# Varying a nanobody against FK506-binding protein 1

Target, FK506-binding protein 1: MSEELPQIEIVQEGDNTTFAKPGDTVTIHYDGKLTNGKEFDSSRKRGKPFTCTVGVGQVIKGWDISLTNNYGKGGANLPKISKGTKAILTIPPNLAYGPRGIPPIIGPNETLVFEVELLGVNGQ

Starting nanobody (VHH): QLQLVESGGGLVQAGGSMRLSCAASGTIDNHFMGWHRQAPGKQRELVAKIYGDETDYDDSVKGRFTISRDNTKNTVYLQMNSLKVEDTAVYYCAAENILSPRESYWGQGTQVTVSS

Here is the predicted structure of the unmutated complex.
Amino acid sequence: MSEELPQIEIVQEGDNTTFAKPGDTVTIHYDGKLTNGKEFDSSRKRGKPFTCTVGVGQVIKGWDISLTNNYGKGGANLPKISKGTKAILTIPPNLAYGPRGIPPIIGPNETLVFEVELLGVNGQ
Amino acid sequence: QLQLVESGGGLVQAGGSMRLSCAASGTIDNHFMGWHRQAPGKQRELVAKIYGDETDYDDSVKGRFTISRDNTKNTVYLQMNSLKVEDTAVYYCAAENILSPRESYWGQGTQVTVSS
Repeated sequence: MSEELPQIEIVQEGDNTTFAKPGDTVTIHYDGKLTNGKEFDSSRKRGKPFTCTVGVGQVIKGWDISLTNNYGKGGANLPKISKGTKAILTIPPNLAYGPRGIPPIIGPNETLVFEVELLGVNGQ
Repeated sequence: QLQLVESGGGLVQAGGSMRLSCAASGTIDNHFMGWHRQAPGKQRELVAKIYGDETDYDDSVKGRFTISRDNTKNTVYLQMNSLKVEDTAVYYCAAENILSPRESYWGQGTQVTVSS
């Protein structure tokens, strides 16, 4: 089986100049849902953007790949995400929580759907 | 970094009740919060987990223990009813960010001793 990549749909283009690399800190708003439509997390409802280091395994692999453009390697049909981008990420289970899931909210072999907005890279 | 501090442990007679609290130093809204316990000479085991309104329990405590949370106080509770001697352990609060599953935060633990 070929290595699986997340599916990225660009909803709103960003600046197309500011991109995250492995090791960068990003600031991002997101809404996360299961395939049945149940929302499991929302930074917007908390009123506070999420900050994390990408490309280093700190977050789920689908986020690392999506936000760093596959660690700088790119991929077929893998759009880049720049500062200001709004996108929908569809993350298959092997790039998220796999066959075990993380009960009680995320079951086995769940595909996750994130609506994301990249707000900044390294404080920019 | 999230710091967790457990309280509420102590000595209780079998059949009794006890409530544990876990105060977090920051927001826990996007964290799996859980209680684990470790009896002497045993491996640490999961007792109960909560995320949002969803809960999960080890079979040995179902119907007796209830995990709950108050996000406005960044606090998680474990209500323990119908306590048995087998529930004697150090109880640890744990937190894991849903997006960062490799990073776990743990409290120092609180002793629960159930006497017959």

The site centres on a pocket lined by the target's aromatic Y30, F50, W63 and F114. The binder's CDR3 places L99 against these rings and makes backbone hydrogen bonds to target I60 and Y97, while the residues after L99 run past target G57 and Q58. CDR1 and CDR2 meet a nonpolar target loop, I102 to I105, and also reach target K38, F40 and R46. Numbering is sequential along each chain and follows no antibody scheme.

All structures here, and every verdict on whether binding rises, falls or holds, are computed rather than measured. Each step is built on the running best and compared with it.

## CDR3 beside target G57 and Q58

The first step, E103→T, is predicted to leave binding unchanged. The binder's glutamate lies against target Q58 and hydrogen bonds to it, whereas threonine makes no lasting contact. The bond seems to be worth little, as is common where water can take a partner's place.

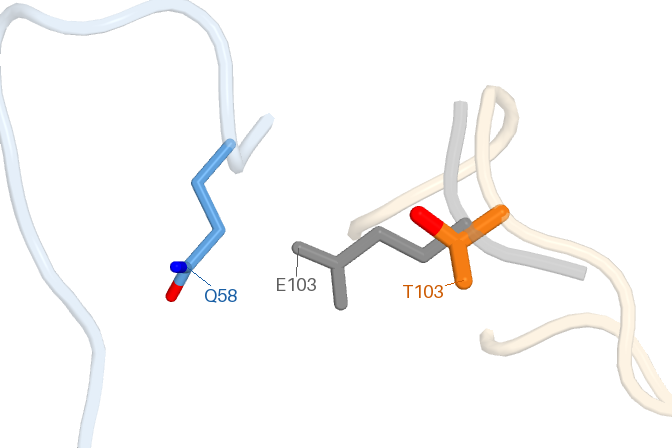
Binder E103→T beside target Q58, with the old side chain in gray, the new one in orange and the target in blue. These views use one predicted model apiece and draw its polar contacts as dashes; a bond that most other predictions lack is treated as absent in the text.

E103→Q likewise makes no appreciable difference to predicted binding. Glutamine keeps the length of glutamate without its charge, and only grazes target Q58. With both replacements tolerated, the charge appears dispensable. The running best keeps E103.

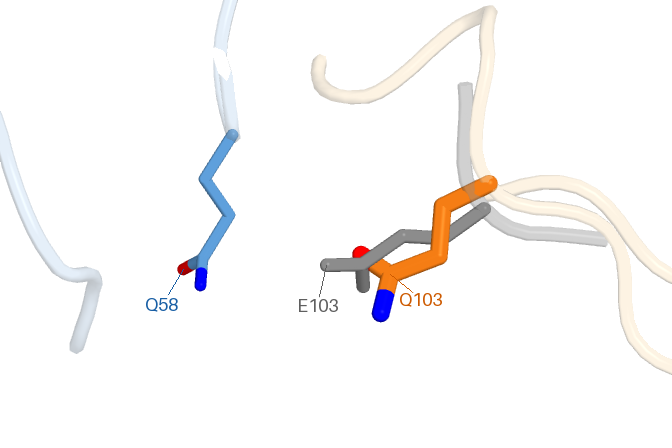
Binder E103→Q, shown with target Q58.

With R102→K, the nanobody is expected to bind about as well as before. Arginine donates a hydrogen bond to the backbone of target G57, which lysine hardly reaches; elsewhere, binder K49 gains contact with target P104. Either both changes are minor or they offset each other, and the starting design remains the running best.

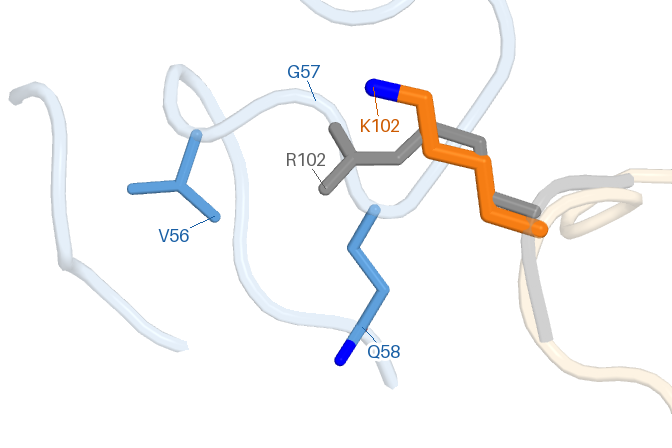
Binder R102→K near target V56, G57 and Q58.

## CDR1 and CDR2 around the pocket rim

F32→I is predicted to strengthen binding and becomes part of the running best. Phenylalanine spreads across target I102, P104 and I105, while isoleucine touches only I102, and binder K49 loses its hydrogen bond to the backbone of target P103. Those losses do not explain a gain. Possibly the smaller side chain lets this loop sit against the nanobody with less crowding.

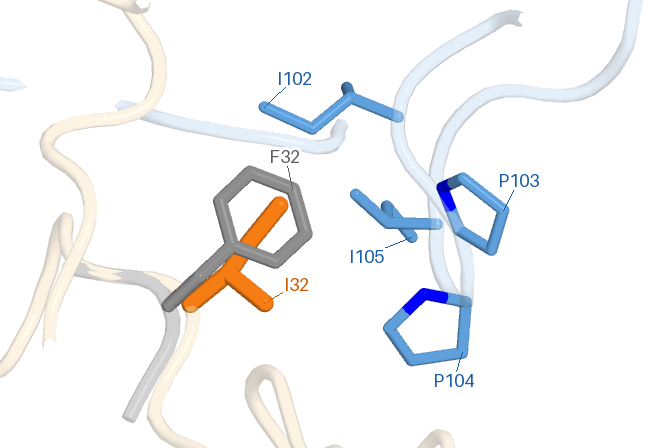
Binder F32→I against the target loop from I102 to I105.

Shortening a CDR2 acid, E54→D, has essentially no effect on predicted binding. Both side chains form a salt bridge with target K38 and rest on P104, so the position seems to accommodate either length. E54 stays.

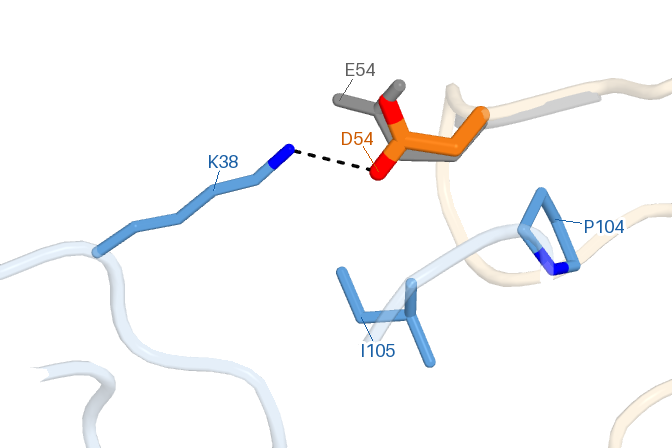
Binder E54→D with target K38, P104 and I105.

The Y51→Q variant is expected to be a much weaker binder. In the running best, the tyrosine sits among target F40, P104 and I105 and hydrogen bonds to the F40 backbone. The variant cannot be placed reliably on the target, so its contacts are unknown. A flexible amide is plausibly a poor substitute for a broad ring on this nonpolar surface.

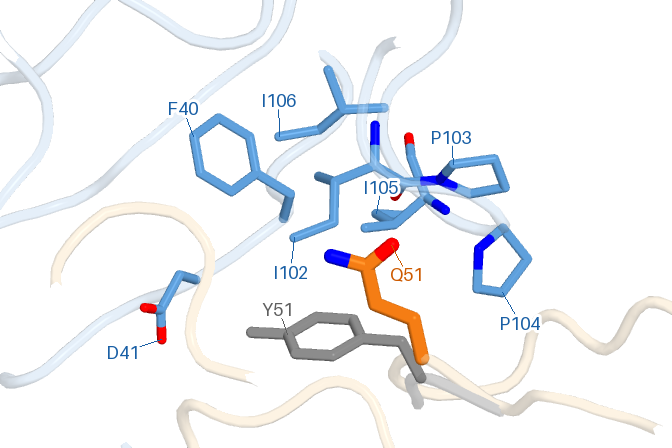
Binder Y51→Q, laid onto the earlier design's pose, with target F40, D41 and I102 to I106.

In CDR1, N30→Y is predicted to weaken binding. Asparagine leans on R46 in a target helix; tyrosine keeps that contact, extends to target K45 and adds a backbone hydrogen bond to R46. The extra contacts leave the result unexplained, and N30 is retained.

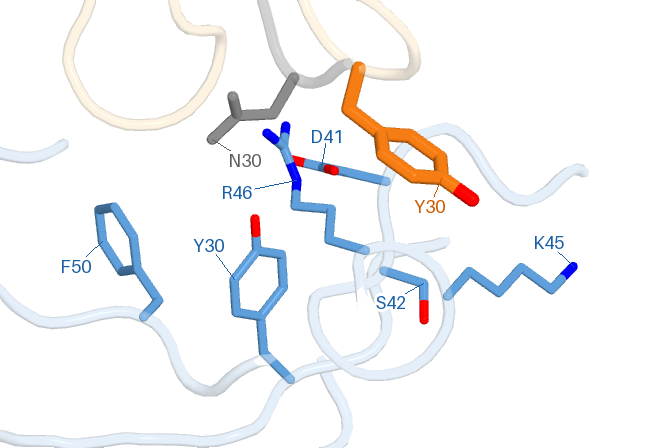
Binder N30→Y near target K45 and R46, with target Y30, D41 and F50 also drawn.

Removing a hydroxyl with Y51→F also gives what is expected to be a weaker binder. The ring still meets target P104 and I105, but it trades its contact with F40 for one with D41 and cannot make the backbone hydrogen bond. Binder I98 picks up target I102, evidently without making up the difference. This suggests that the hydroxyl helps secure the ring.

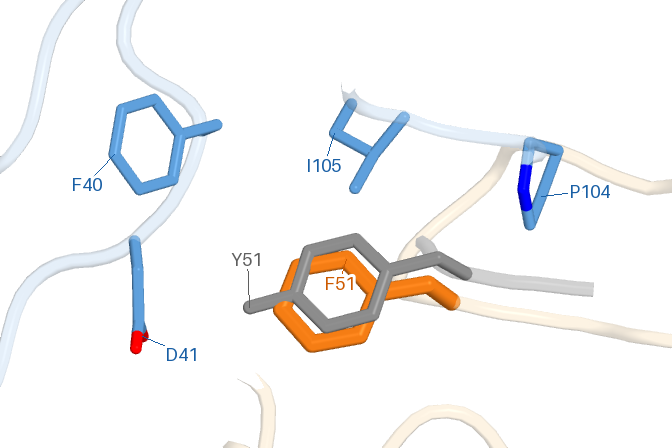
Binder Y51→F among target F40, D41, P104 and I105.

Predicted binding weakens with Y51→A as well. Alanine stays in touch with target P104 and I105 but loses both the packing and the hydrogen bond at F40, while binder E54 gains packing on target K38 and I105. Taken together, the variants imply that position 51 needs a ring and a polar tip in combination, and the running best keeps tyrosine.

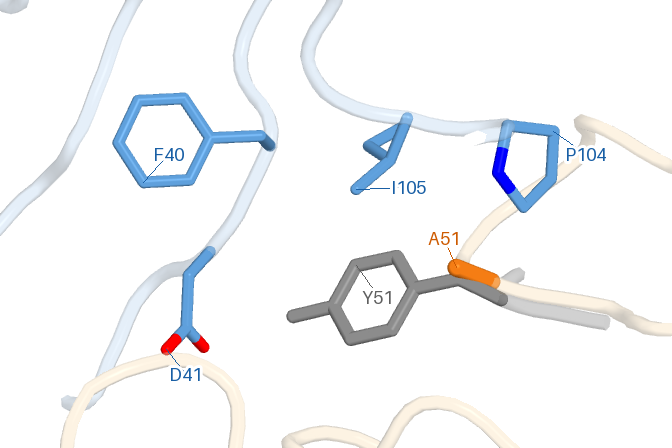
Binder Y51→A with target F40, D41, P104 and I105.

D29→Y is predicted to weaken binding and is set aside. Both residues lie against target R46, so the packing offers no clear reason. One possibility is that a negative charge suits the basic patch formed by target K45, R46 and K48 better than a neutral ring does.

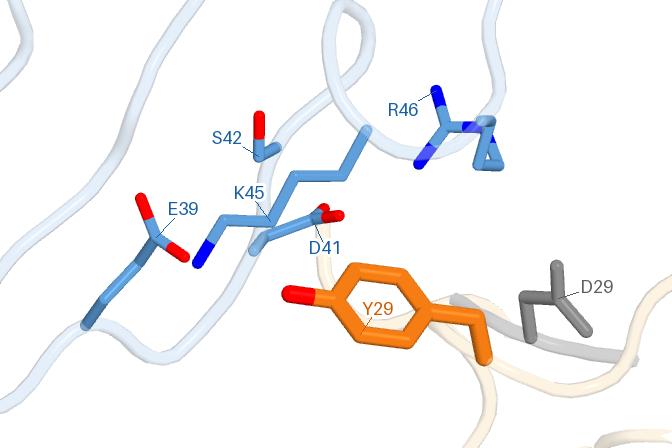
Binder D29→Y near target E39, D41, S42, K45 and R46.

With I32→W, the design is expected to be a far weaker binder. Isoleucine rests against target I102, but the tryptophan variant yields no trustworthy arrangement of the complex. Since phenylalanine already ranks below isoleucine, too much bulk beside the loop is a reasonable inference.

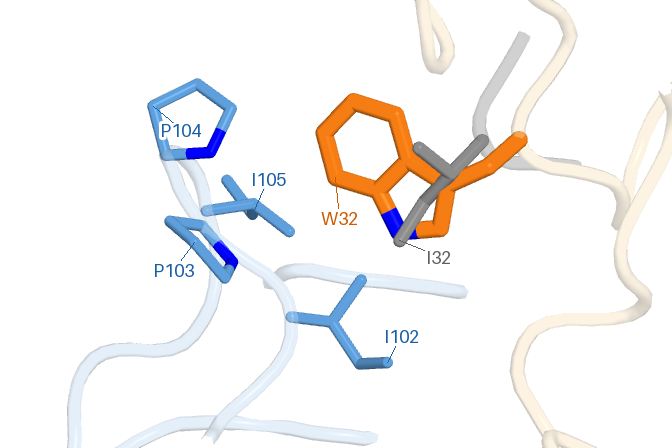
Binder I32→W beside target I102, P103, P104 and I105.

## The target's proline loop and the pocket edges

The pair E54→K + S100→M leaves predicted binding about where it is. Binder K54 still touches target P104, but puts a positive charge near K38 where there was a salt bridge. Methionine gives up serine's hydrogen bond to the target Q58 backbone and instead lies along F50, C52 and Q58. Added packing may be cancelling charge repulsion, though neither substitution is tested alone. Neither is carried forward.

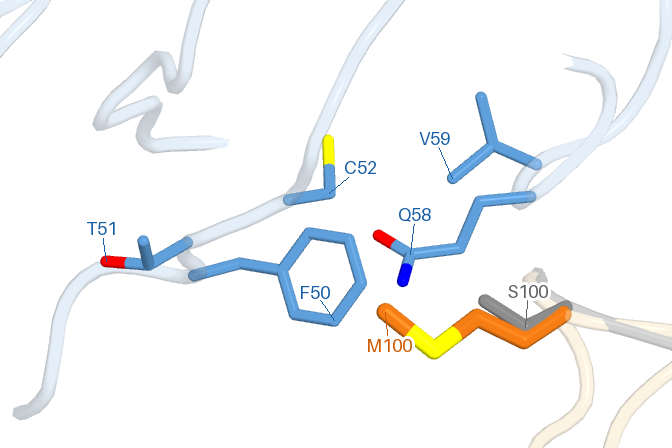
Binder S100→M with target F50, C52, Q58 and V59.

T55→V is predicted to be neutral. Threonine and valine are similar in shape, and each merely brushes target P104, so swapping a hydroxyl for a methyl probably alters little that the target encounters. T55 remains.

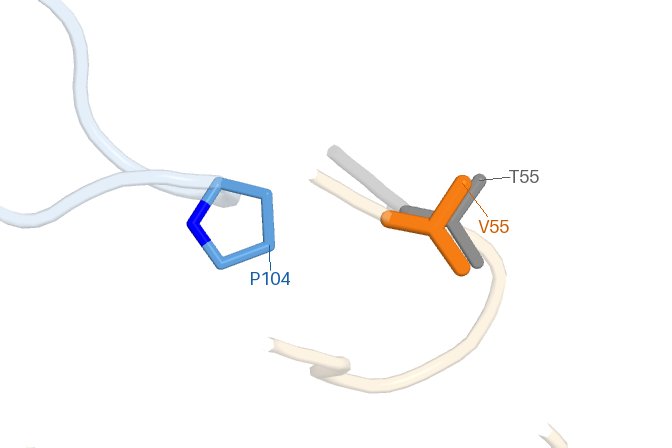
Binder T55→V next to target P104.

I32→Y is predicted to weaken binding sharply. As with tryptophan, there is no dependable model of the complex to show what replaces isoleucine's contact with target I102. Every aromatic residue tried at position 32 ranks below isoleucine, consistent with a space better suited to a compact aliphatic group.

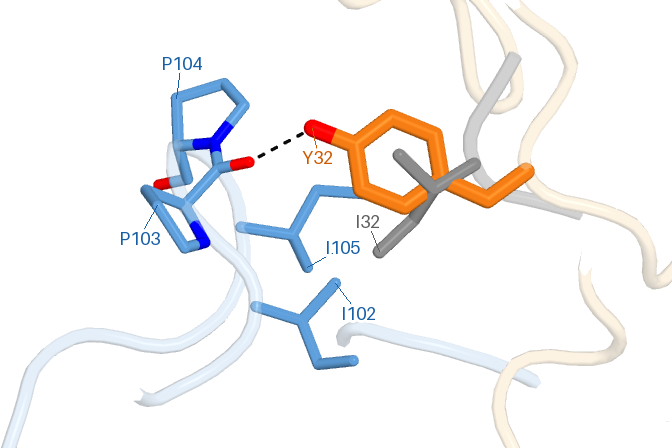
Binder I32→Y alongside target I102 to I105.

Combining T55→V + I98→F gives a design expected to be a weaker binder. Position 55 again only skims target P104. F98 preserves isoleucine's contacts with target F40, D41 and I106 and its backbone hydrogen bond to target Y97, and adds I102 and I105. Elsewhere, binder D56 meets target P104 and binder L99 packs against target I60, while binder D29 leaves target R46. Because T55→V alone is neutral, the phenylalanine is the likelier cause, perhaps by shifting the surrounding fit. The running best is still the starting design with F32→I.

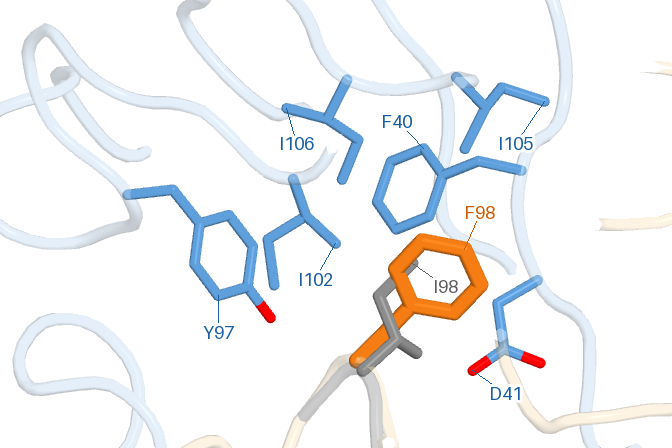
Binder I98→F among target F40, D41, Y97, I102, I105 and I106.

## CDR3 at target F50 and the aromatic pocket

N97→H + S100→K is predicted to strengthen binding greatly, and both substitutions enter the running best. Histidine settles against target F50, which asparagine scarcely reaches. Lysine exchanges serine's hydrogen bond to the target Q58 backbone for packing on F50 and Q58, presumably through its long hydrocarbon stem. Binder P101 also moves from target Y97 to V59. Fuller coverage of F50 is a plausible explanation, but the credit cannot be divided between the two substitutions.

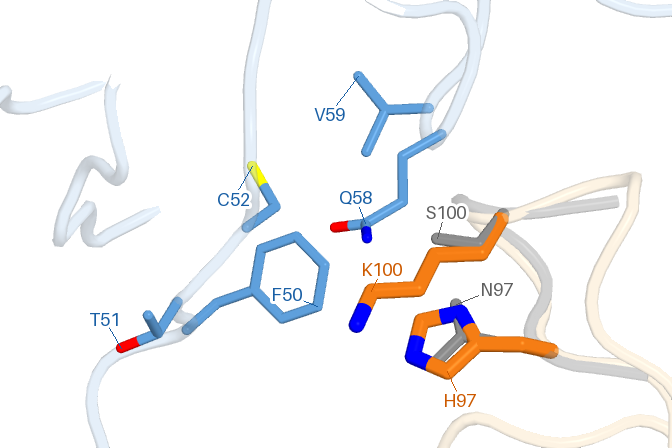
Binder N97→H + S100→K with target F50, C52, Q58 and V59.

With L99→Y, the nanobody is expected to be a stronger binder again, and the substitution is kept. Tyrosine retains leucine's contacts with target Y30, F50, W63 and F114, along with the main-chain hydrogen bond to I60. It also packs against target D41 and hydrogen bonds to it, suggesting that the ring suits the aromatic lining while the hydroxyl satisfies a polar group within it.

The rim adjusts too. Binder D29 forms a salt bridge with target K48, and binder N30 leaves target R46 to touch F50 and hydrogen bond to target Y30. Binder Y51 loses its packing and hydrogen bond at target F40; in the resulting complex its hydrogen bond goes to D41.

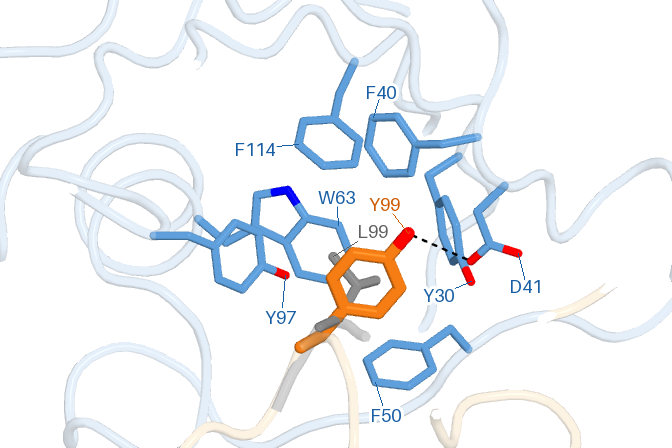
Binder L99→Y among target Y30, D41, F50, W63 and F114.

## What the target wants from a binder

The best design of the series carries F32→I + N97→H + L99→Y + S100→K. It is expected to be a far stronger binder than the start, and its interface is modelled with confidence.

Its sequence: QLQLVESGGGLVQAGGSMRLSCAASGTIDNHIMGWHRQAPGKQRELVAKIYGDETDYDDSVKGRFTISRDNTKNTVYLQMNSLKVEDTAVYYCAAEHIYKPRESYWGQGTQVTVSS

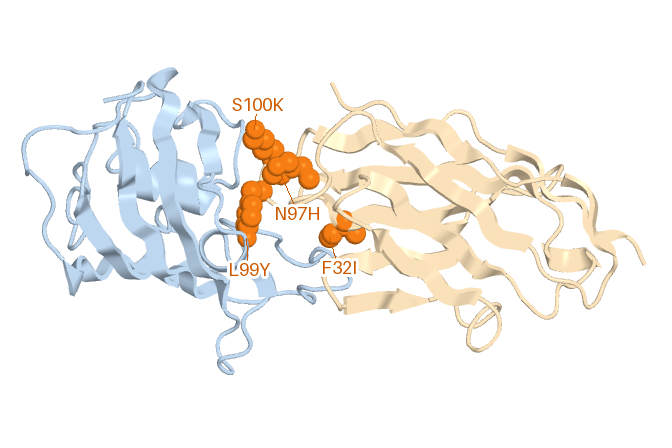
The whole final complex, with the target in pale blue, the binder in pale orange and the side chains that differ from the start as orange spheres.

The predictions favor an interface built around CDR3. Binder position 99 fills the aromatic pocket, where tyrosine, able to bond to target D41, is preferred to leucine. Backbone hydrogen bonds from binder 98 and 99 to target Y97 and I60 are present in both the starting and final designs. Isoleucine suits position 98, and H97 with K100 is favored as a pair over target F50.

At the target's I102 to I105 loop, the predictions favor a compact, branched nonpolar residue at binder 32 and a tyrosine, with both ring and hydroxyl, at 51. The small polar D29 and N30 are preferred to tyrosine, and either acid at 54 can pair with target K38. Binder positions 55, 102 and 103 tolerate the modest changes tried without any predicted benefit.

The things to avoid are aromatic residues at binder 32, tyrosine at 29 or 30, replacement of Y51 and, probably, phenylalanine at 98. Touching more of this target is no assurance of stronger predicted binding: the added rings that accompany gains lie in the pocket or against target F50 from CDR3, while those tried elsewhere around the rim are disfavored.